Q: What are the two sequences?

A: The target is subunit R of a type I restriction endonuclease from Cyanophyceae, possibly just one domain of it: MTIEKIDYEELLATYSLTTEAIALLRQHRPYLELMPSMRRPEDSLITVPLPIVRVRKLQANSNSSGFGNIYSSEPMQLPCEVAFLMCDPEWKVKTGREIFVFIHRPGEDLSEILGRWRQTQVILGKEYEWILPLRHQHLLTEGADKIYPLFVLSQDSPDRIRRGLKGAHLPCITQHVLSKEDVVDDLFPQPRSDSFSEVWSEPTAPIEPPEP

The starting design is a 94-residue minibinder: GKKKIIEKLDRLIKFFERIIERYKGEDSFIVDIARDSLKAVKEFKKLVEALPDDASDEDIEKVLDELLKQAGGMDPDTQYAVFYMVRLYRILTR

Structure prediction before any mutation:
């Protein structure tokens, strides 16, 4: 029997897919309830991996334009893995709610992953606009009214990180992947109140060195 | 070192190839990024292979910086794919 570790790259790719992002949100009901429509869930959420924004330029002069915000010409990469943009499927517009997913990185400690959320808040506390792929150019690029963090840990993440995030009242979910030969529910001791097999239905976990 | 970096780039190439194959039937942005990122990492690998065997980590980072600079003048999807590849590479080589 071989138990394969889910690695960081696999989690990043998985939750960049809308169907898998919805499956992740089903594990955290308060965020699932942010969805504009549960009848058309795949039309209600856009995934933006390794997100990029432009922010309002800080200036020594308070009014260099006087009549509008000046956004930076260079993209700024947010220190999160995926953004989920909530969209109304009927009007095809963003609803002003954005979820930022922080996947635990190899060797990252608690202060570092918390620091990434704090930095995301600092960056997005300025007025910002989205840089979106061409398929989403019809959407308004304005930033959200409210942002929400979601932390994703792997089975290799030290339990200290999960406890620290819980102590800070930050939502986190631990994800497990086994080889398709060896899936057994009792190998996932974390609470999985409504766990479904979407993550486990035949993902081929790569055979890679478990380090780092 | 140059040899260790090439091993990491081969890991990234295999990763993008897996994503393309696994999700090829999906109409998904991540598949589109993976295709363009695969091209970018293959180009990056060729540039690293062309460096002298004693090339420093700083020499390799200069190649990345040039790729990022060139991507800044390209269409949004290509720019996104290059940024994706570079960001993932830097995360995995830390």
């Amino acid at each position: 029997m071989t138990i394969e570790k889910i690695d960081y790259e696999e989690l990043l790719a998985t939750y960049s897919l809308t169907t898998e992002a919805i499956a992740l949100l089903r594990q955290h009901r308060p965020y699932l309830e942010l969805m504009p429509s549960m009848r058309r869930p795949e039309d209600s959420l856009i995934t933006v991996p390794l997100p990029i924004v432009r922010v309002r330029k800080l200036q020594a002069n308070s009014n260099s334009s006087g009549f509008g915000n000046i956004y930076s010409s260079e993209p700024m990469q947010l220190p999160c893995e995926v953004a989920f943009l909530m969209c109304d499927p009927e009007w095809k517009v963003k609803t002003g709610r954005e979820i930022f997913v922080f996947i635990h990185r190899p060797g990252e400690d608690l202060s570092e992953i918390l620091g990434r959320w704090r930095q995301t808040q600092v960056i997005l506390g300025k007025e910002y606009e989205w840089i979106l792929p061409l398929r989403h150019q019809h959407l308004l690029t304005e930033g959200a009214d409210k942002i929400y963090p979601l932390f994703v840990l792997s089975q290799d993440s030290p339990d200290r990180i999960r406890r620290g995030l819980k102590g800070a009242h930050l939502p986190c979910i631990t994800q497990h992947v086994l080889s398709k030969e060896d899936v057994v529910d009792d190998l996932f001791p974390q609470p999985r109140s409504d766990s479904f097999s979407e993550v486990w239905s035949e993902p081929t976990a790569p055979i890679e060195p478990p380090e780092p | 070192g140059k040899k260790k970096i090439i091993e990491k780039l081969d890991r990234l190439i295999k990763f993008f190839e897996r994503i393309i194959e696994r999700y090829k039937g999906e109409d998904s942005f991540i598949v589109d990024i993976a295709r363009d990122s695969l091209k970018a990492v293959k180009e990056f690998k060729k540039l690293v292979e062309a460096l002298p065997d004693d090339a420093s980590d700083e020499d390799i980072e200069k190649v990345l910086d040039e790729l990022l600079k060139q991507a800044g003048g390209m269409d949004p999807d290509t720019q996104y794919a290059v940024f994706y590849m570079v960001r993932l590479y830097r995360i995995l080589t830390r």

Every structure and outcome here is a computed prediction, not a measurement.

Q: What does the site look like?

A: Binder helix 1 lies against a target helix carrying Glu9, Glu10 and Ala13, with salt bridges to the glutamates. Binder helix 2 reaches target Pro49, Pro133 and Arg135. Binder helix 4 covers a largely nonpolar stretch, including target Leu50, Ile52, Pro75 and Leu134, and extends toward Arg105.

Q: What happens with p.Gln79Glu, p.Tyr84Val and p.Leu88Val, all in binder helix 4?

A: The design ranks lower than the start, which remains the current lead. Glu79 gains a salt bridge to target Arg54, but Val84 keeps only Leu50 of the tyrosine's target partners, losing Leu12 and Pro49. Position 88 stays marginal. Lost packing may outweigh the new charge pair, though the changes cannot be judged separately.

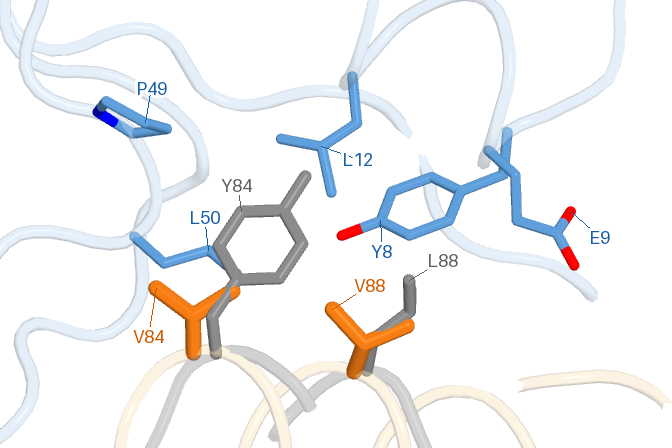
Changes p.Tyr84Val and p.Leu88Val near target Leu12, Pro49 and Leu50, with old side chains gray, new ones orange and target residues blue. In every panel, a dashed line is a polar contact in that particular model; some don't hold up in repeat predictions, and the text doesn't count them.

Q: What about p.Arg22Leu, p.Asp77Arg and p.Leu88Phe?

A: This ranks far lower and has no reliable docking position. In the current lead, Arg22 pairs with target Glu10, Asp77 hydrogen-bonds to the backbone of target Leu134, and Leu88 only grazes the target. Removing a charge, reversing another or adding bulk could each be responsible.

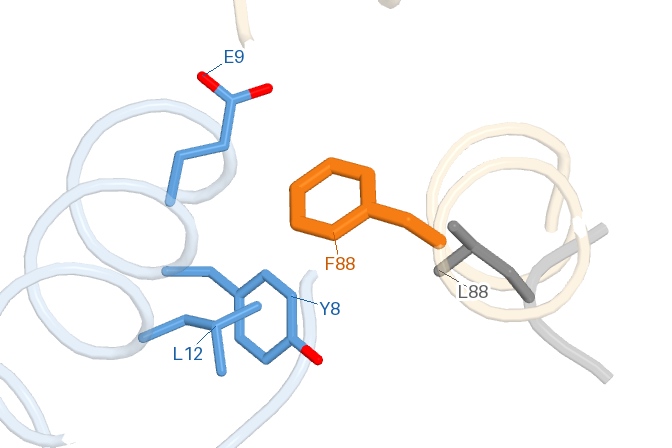
Change p.Leu88Phe beside target Tyr8, Glu9 and Leu12.

Q: And p.Phe29Ser with p.Phe83Leu and p.Tyr84Gln?

A: The design ranks far lower, and its placement is uncertain. The original rings cover target Pro49 and Pro133 (Phe29), Ile52 and Pro75 (Phe83), and Leu12, Pro49 and Leu50 (Tyr84). Smaller or more polar replacements plausibly leave too much of this nonpolar surface bare.

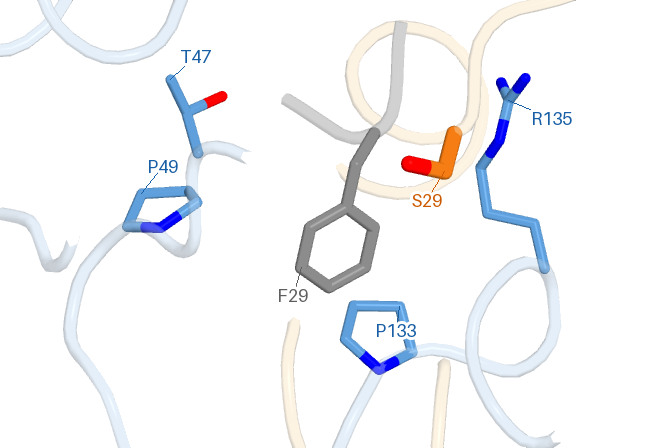
Change p.Phe29Ser near target Pro49, Pro133 and Arg135.

Q: What does p.Tyr80Phe do alone?

A: It ranks about level and is not kept. Losing the hydroxyl costs the hydrogen bond to target Pro49's backbone, but the ring, still against target Ile52, adds Val48, Ile131, Leu132 and Pro133. With other contacts coming and going, broader packing seems to offset the lost bond.

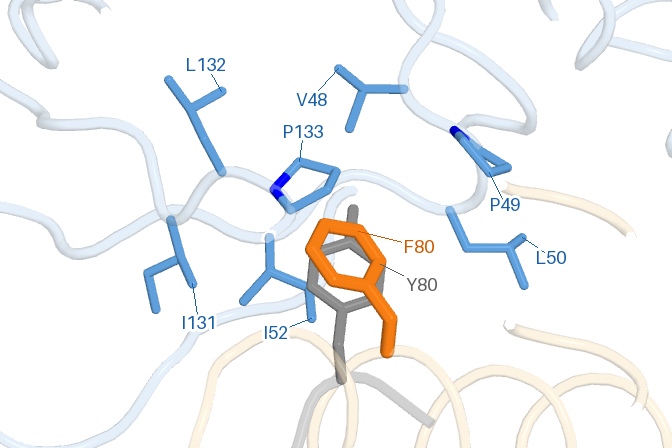
Change p.Tyr80Phe among target Val48, Pro49, Ile52 and Pro133.

Q: How does p.Arg87Lys in helix 4 fare?

A: It ranks higher and becomes the current lead. Lysine still lies against target Leu50 and Gln77, giving up arginine's hydrogen bond to the Leu78 backbone, while binder Tyr80 gains target Val48. The positive charge remains near target Arg105, so the contacts offer no clear reason for the gain.

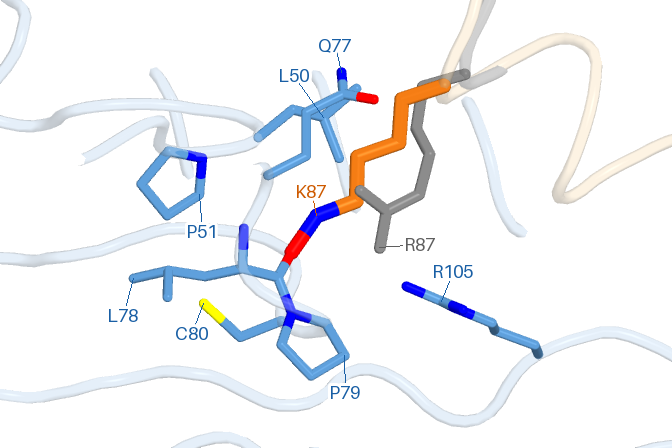
Change p.Arg87Lys near target Leu50, Gln77, Leu78 and Arg105.

Q: What about p.Phe29Tyr in helix 2?

A: The design ranks far lower. Both rings touch target Pro49, Pro133 and Arg135, while binder Tyr80 loses target Pro133 and gains a hydrogen bond to the Leu50 backbone. The added hydroxyl may be awkward to bury here, but these small differences do not explain so large a drop.

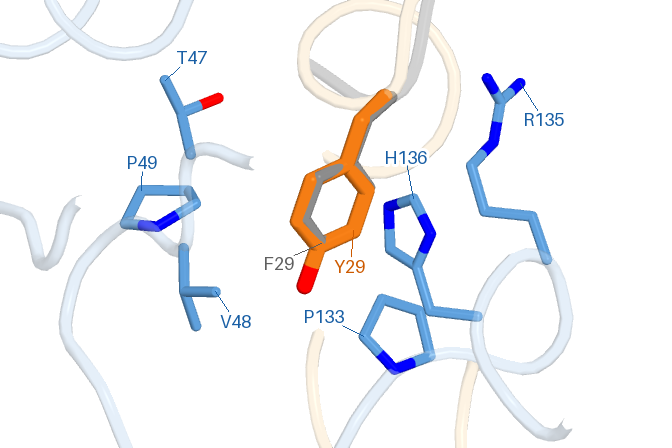
Change p.Phe29Tyr beside target Pro49, Pro133 and Arg135.

Q: And p.Phe83Leu by itself?

A: That ranks lower. The binder's backbone hydrogen bond to target Gln77 survives, but the side-chain packing against Ile52, Pro75 and Gln77 disappears. In this pose, leucine appears too short to cover what the ring does.

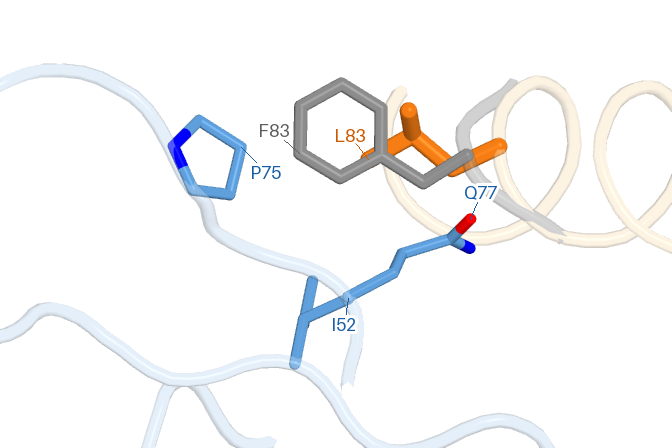
Change p.Phe83Leu facing target Ile52, Pro75 and Gln77.

Q: What comes of p.Phe15Asn in helix 1?

A: This design ranks far higher and takes over as the current lead, with Lys87 retained. Phenylalanine rests on target Glu9 and Ala13, whereas asparagine leaves Ala13 and hydrogen-bonds to Glu9, which loses its salt bridge to binder Arg11. An amide plausibly suits this acidic neighbor, although that alone may not account for the size of the gain.

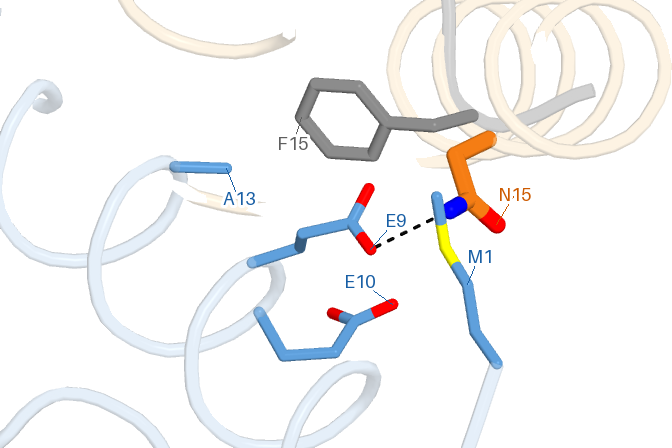
Change p.Phe15Asn near target Glu9, Glu10 and Ala13.

Q: How about p.Arg18Lys, p.Phe83Leu and p.Leu92Tyr together?

A: They rank far lower, and the binder shifts. Lys18 has no stable target partner to replace arginine's salt bridge with Glu10, and Leu83 touches only target Ile52. Position 92 leaves target Lys5 and Glu9, with tyrosine instead packing against Trp200 and hydrogen-bonding to its backbone. That new contact apparently cannot make up for the losses.

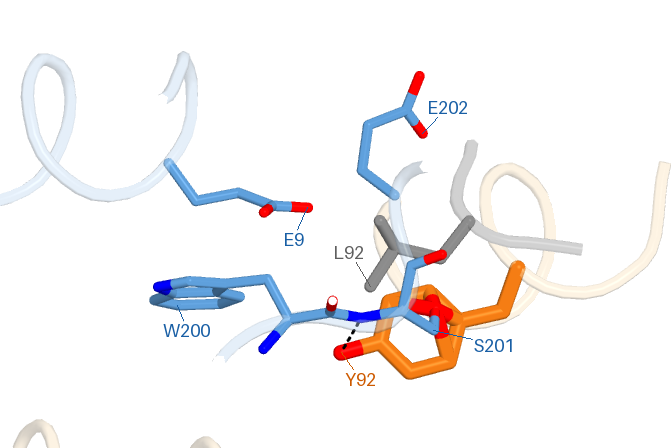
Change p.Leu92Tyr with target Glu9 and Trp200, the old binder superimposed on the new pose.

Q: What about p.Ser28Pro, p.Asp77Thr and p.Tyr80Phe?

A: The result ranks far lower, without a dependable binding arrangement. In the current lead, loop residue Ser28 only brushes the target, while Asp77 and Tyr80 hydrogen-bond to the target backbone at Leu134 and Pro49. Since p.Tyr80Phe alone is neutral in an earlier design, suspicion falls on the rigid proline, the lost aspartate or the combination.

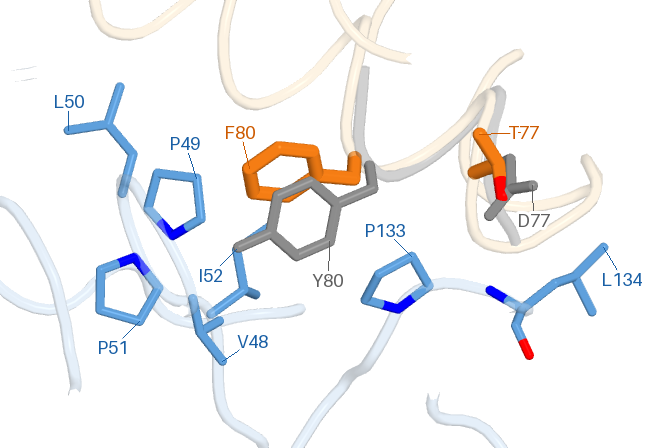
Changes p.Tyr80Phe and p.Asp77Thr near target Pro49, Ile52 and Leu134, with the variant overlaid on the earlier pose.

Q: And p.Tyr80Met, p.Leu88Met and p.Leu92Gln?

A: This helix 4 variant ranks far lower and cannot be placed with confidence. Flexible methionine may poorly replace Tyr80's ring against target Val48, Ile52 and Pro133, and it lacks the hydroxyl. Leu88 is peripheral, but Leu92 rests on target Glu9, so the cause remains open.

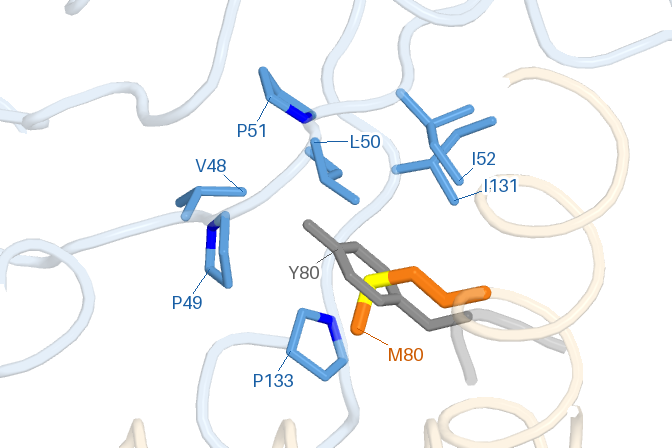
Change p.Tyr80Met near target Val48, Ile52 and Pro133, with the variant overlaid on the earlier pose.

Q: What happens with p.Phe29Leu, p.Ile30Leu and p.Lys87Arg?

A: The design ranks higher, and all three changes join Asn15 in the current lead. Leu29 keeps target Pro133 and trades Pro49 for Arg135. Leu30 covers target Ala13, Ser16 and Leu17, as isoleucine does, and the restored Arg87 has the same partners as lysine. Leucine generally suits helices well, which may help helix 2, but no single change can take the credit.

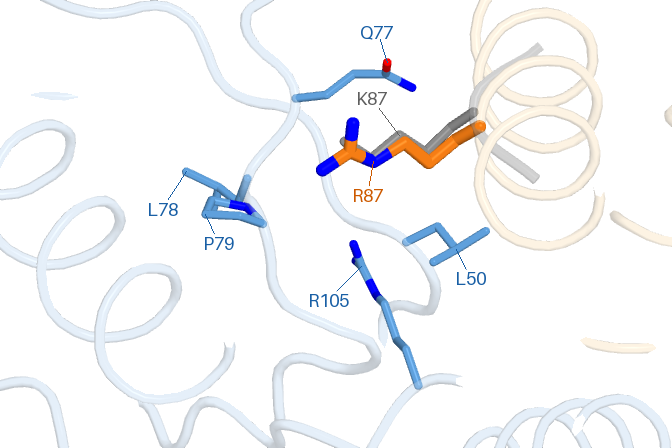
Change p.Lys87Arg near target Leu50, Gln77 and Arg105.

Q: What does p.Arg11Leu do in helix 1?

A: The ranking is essentially unchanged, so Arg11 stays. Either side chain rests against target Met1. With the salt bridge to target Glu9 already absent, the charge seems dispensable.

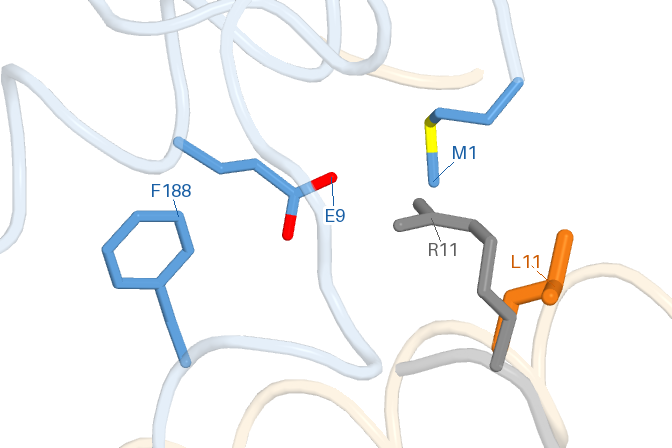
Change p.Arg11Leu near target Met1 and Glu9.

Q: How do p.Asn15Val, p.Glu26Asp and p.Phe83Leu fare?

A: They rank about even with the current lead and are not adopted. Val15 packs against target Glu9 in place of the hydrogen bond, and loop position 26 still only skims target Leu17. The binder shifts, with Leu83 reaching target Ile52 and Gln77 but not Pro75, and Tyr80 moving its hydrogen bond from the target's Pro49 backbone to Ile52's. That adjustment may explain why leucine is tolerated here.

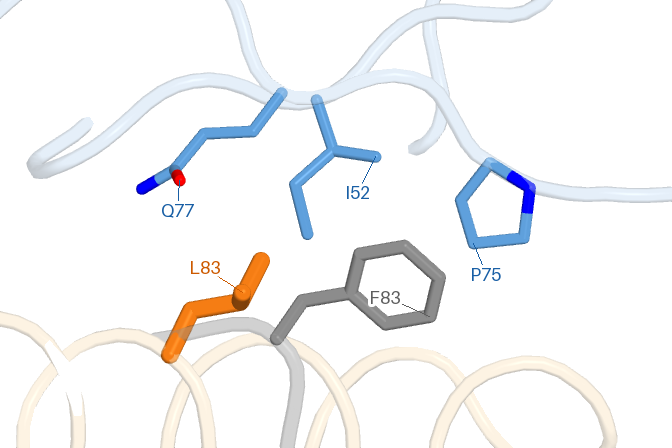
Change p.Phe83Leu beside target Ile52, Pro75 and Gln77.

Q: And p.Asn15Tyr?

A: It ranks much the same, so Asn15 remains. Tyrosine packs against target Glu9 and hydrogen-bonds to its backbone, while binder Leu92 loses its packing on target Lys5. A ring evidently fits, so asparagine's advantage over phenylalanine is unlikely to be size alone. Valine's tolerance suggests that hydrogen bonding is not the whole explanation either.

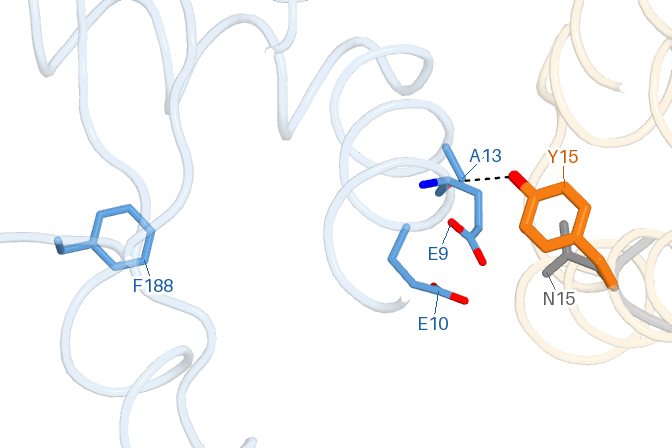
Change p.Asn15Tyr near target Glu9, Glu10 and Ala13.

Q: What about p.Arg11Met, p.Arg18Leu and p.Tyr84Lys?

A: The design ranks far lower, with no trustworthy model of the complex. Leucine cannot keep Arg18's salt bridge to target Glu10, and lysine puts a charge where Tyr84 covers target Pro49 and Leu50. These seem likelier causes than the change at position 11, which tolerates a nonpolar side chain.

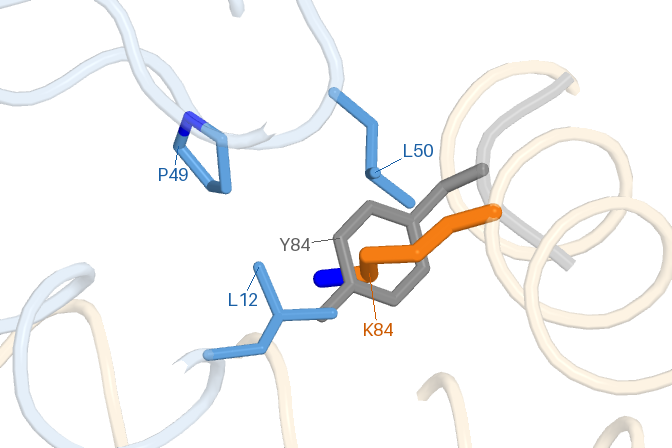
Change p.Tyr84Lys near target Leu12, Pro49 and Leu50.

Q: Which design is best overall?

A: The one carrying p.Phe15Asn, p.Phe29Leu and p.Ile30Leu, with position 87 back to arginine. It ranks far higher than the start and has a confidently predicted interface. Its sequence is: GKKKIIEKLDRLIKNFERIIERYKGEDSLLVDIARDSLKAVKEFKKLVEALPDDASDEDIEKVLDELLKQAGGMDPDTQYAVFYMVRLYRILTR

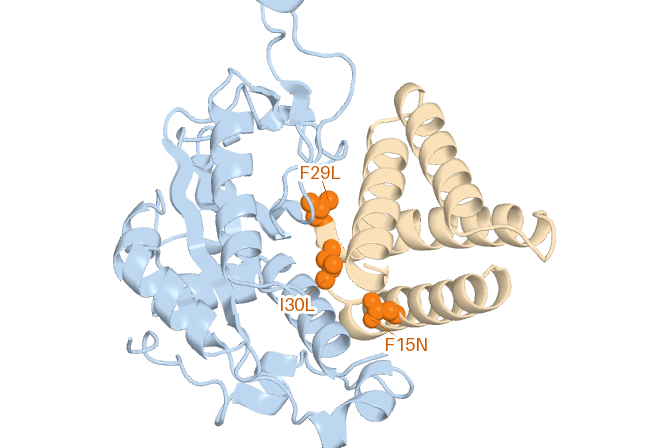
The final complex, with the target pale blue, the binder pale orange and side chains that differ from the start as orange spheres.

Q: What does this target want from a binder?

A: The predictions favor a nonpolar center with polar contacts around it. In binder helix 4, that means rings at 80, 83 and 84 over target Pro49, Leu50, Ile52 and Pro75. Position 80 accepts tyrosine or phenylalanine, while leucine at 83 holds level only in a shifted pose with other changes. In helix 2, the best design uses leucines at 29 and 30.

Around the center, it keeps binder Arg18 and Arg22 against target Glu10, Asp27 and Asp32 against target Arg135, and Asp77 at the target's Leu134 backbone, though none is tested alone. Facing target Glu9, binder position 15 favors asparagine over phenylalanine, with tyrosine comparable and valine tolerated in combination. Position 11 needs no charge, and both lysine and arginine at 87 appear in improved designs.

The clearest thing to avoid is tyrosine at 29. Designs that replace Tyr84, Arg18, Arg22 or Asp77 also all rank lower, but each carries other changes, so those warnings are less certain.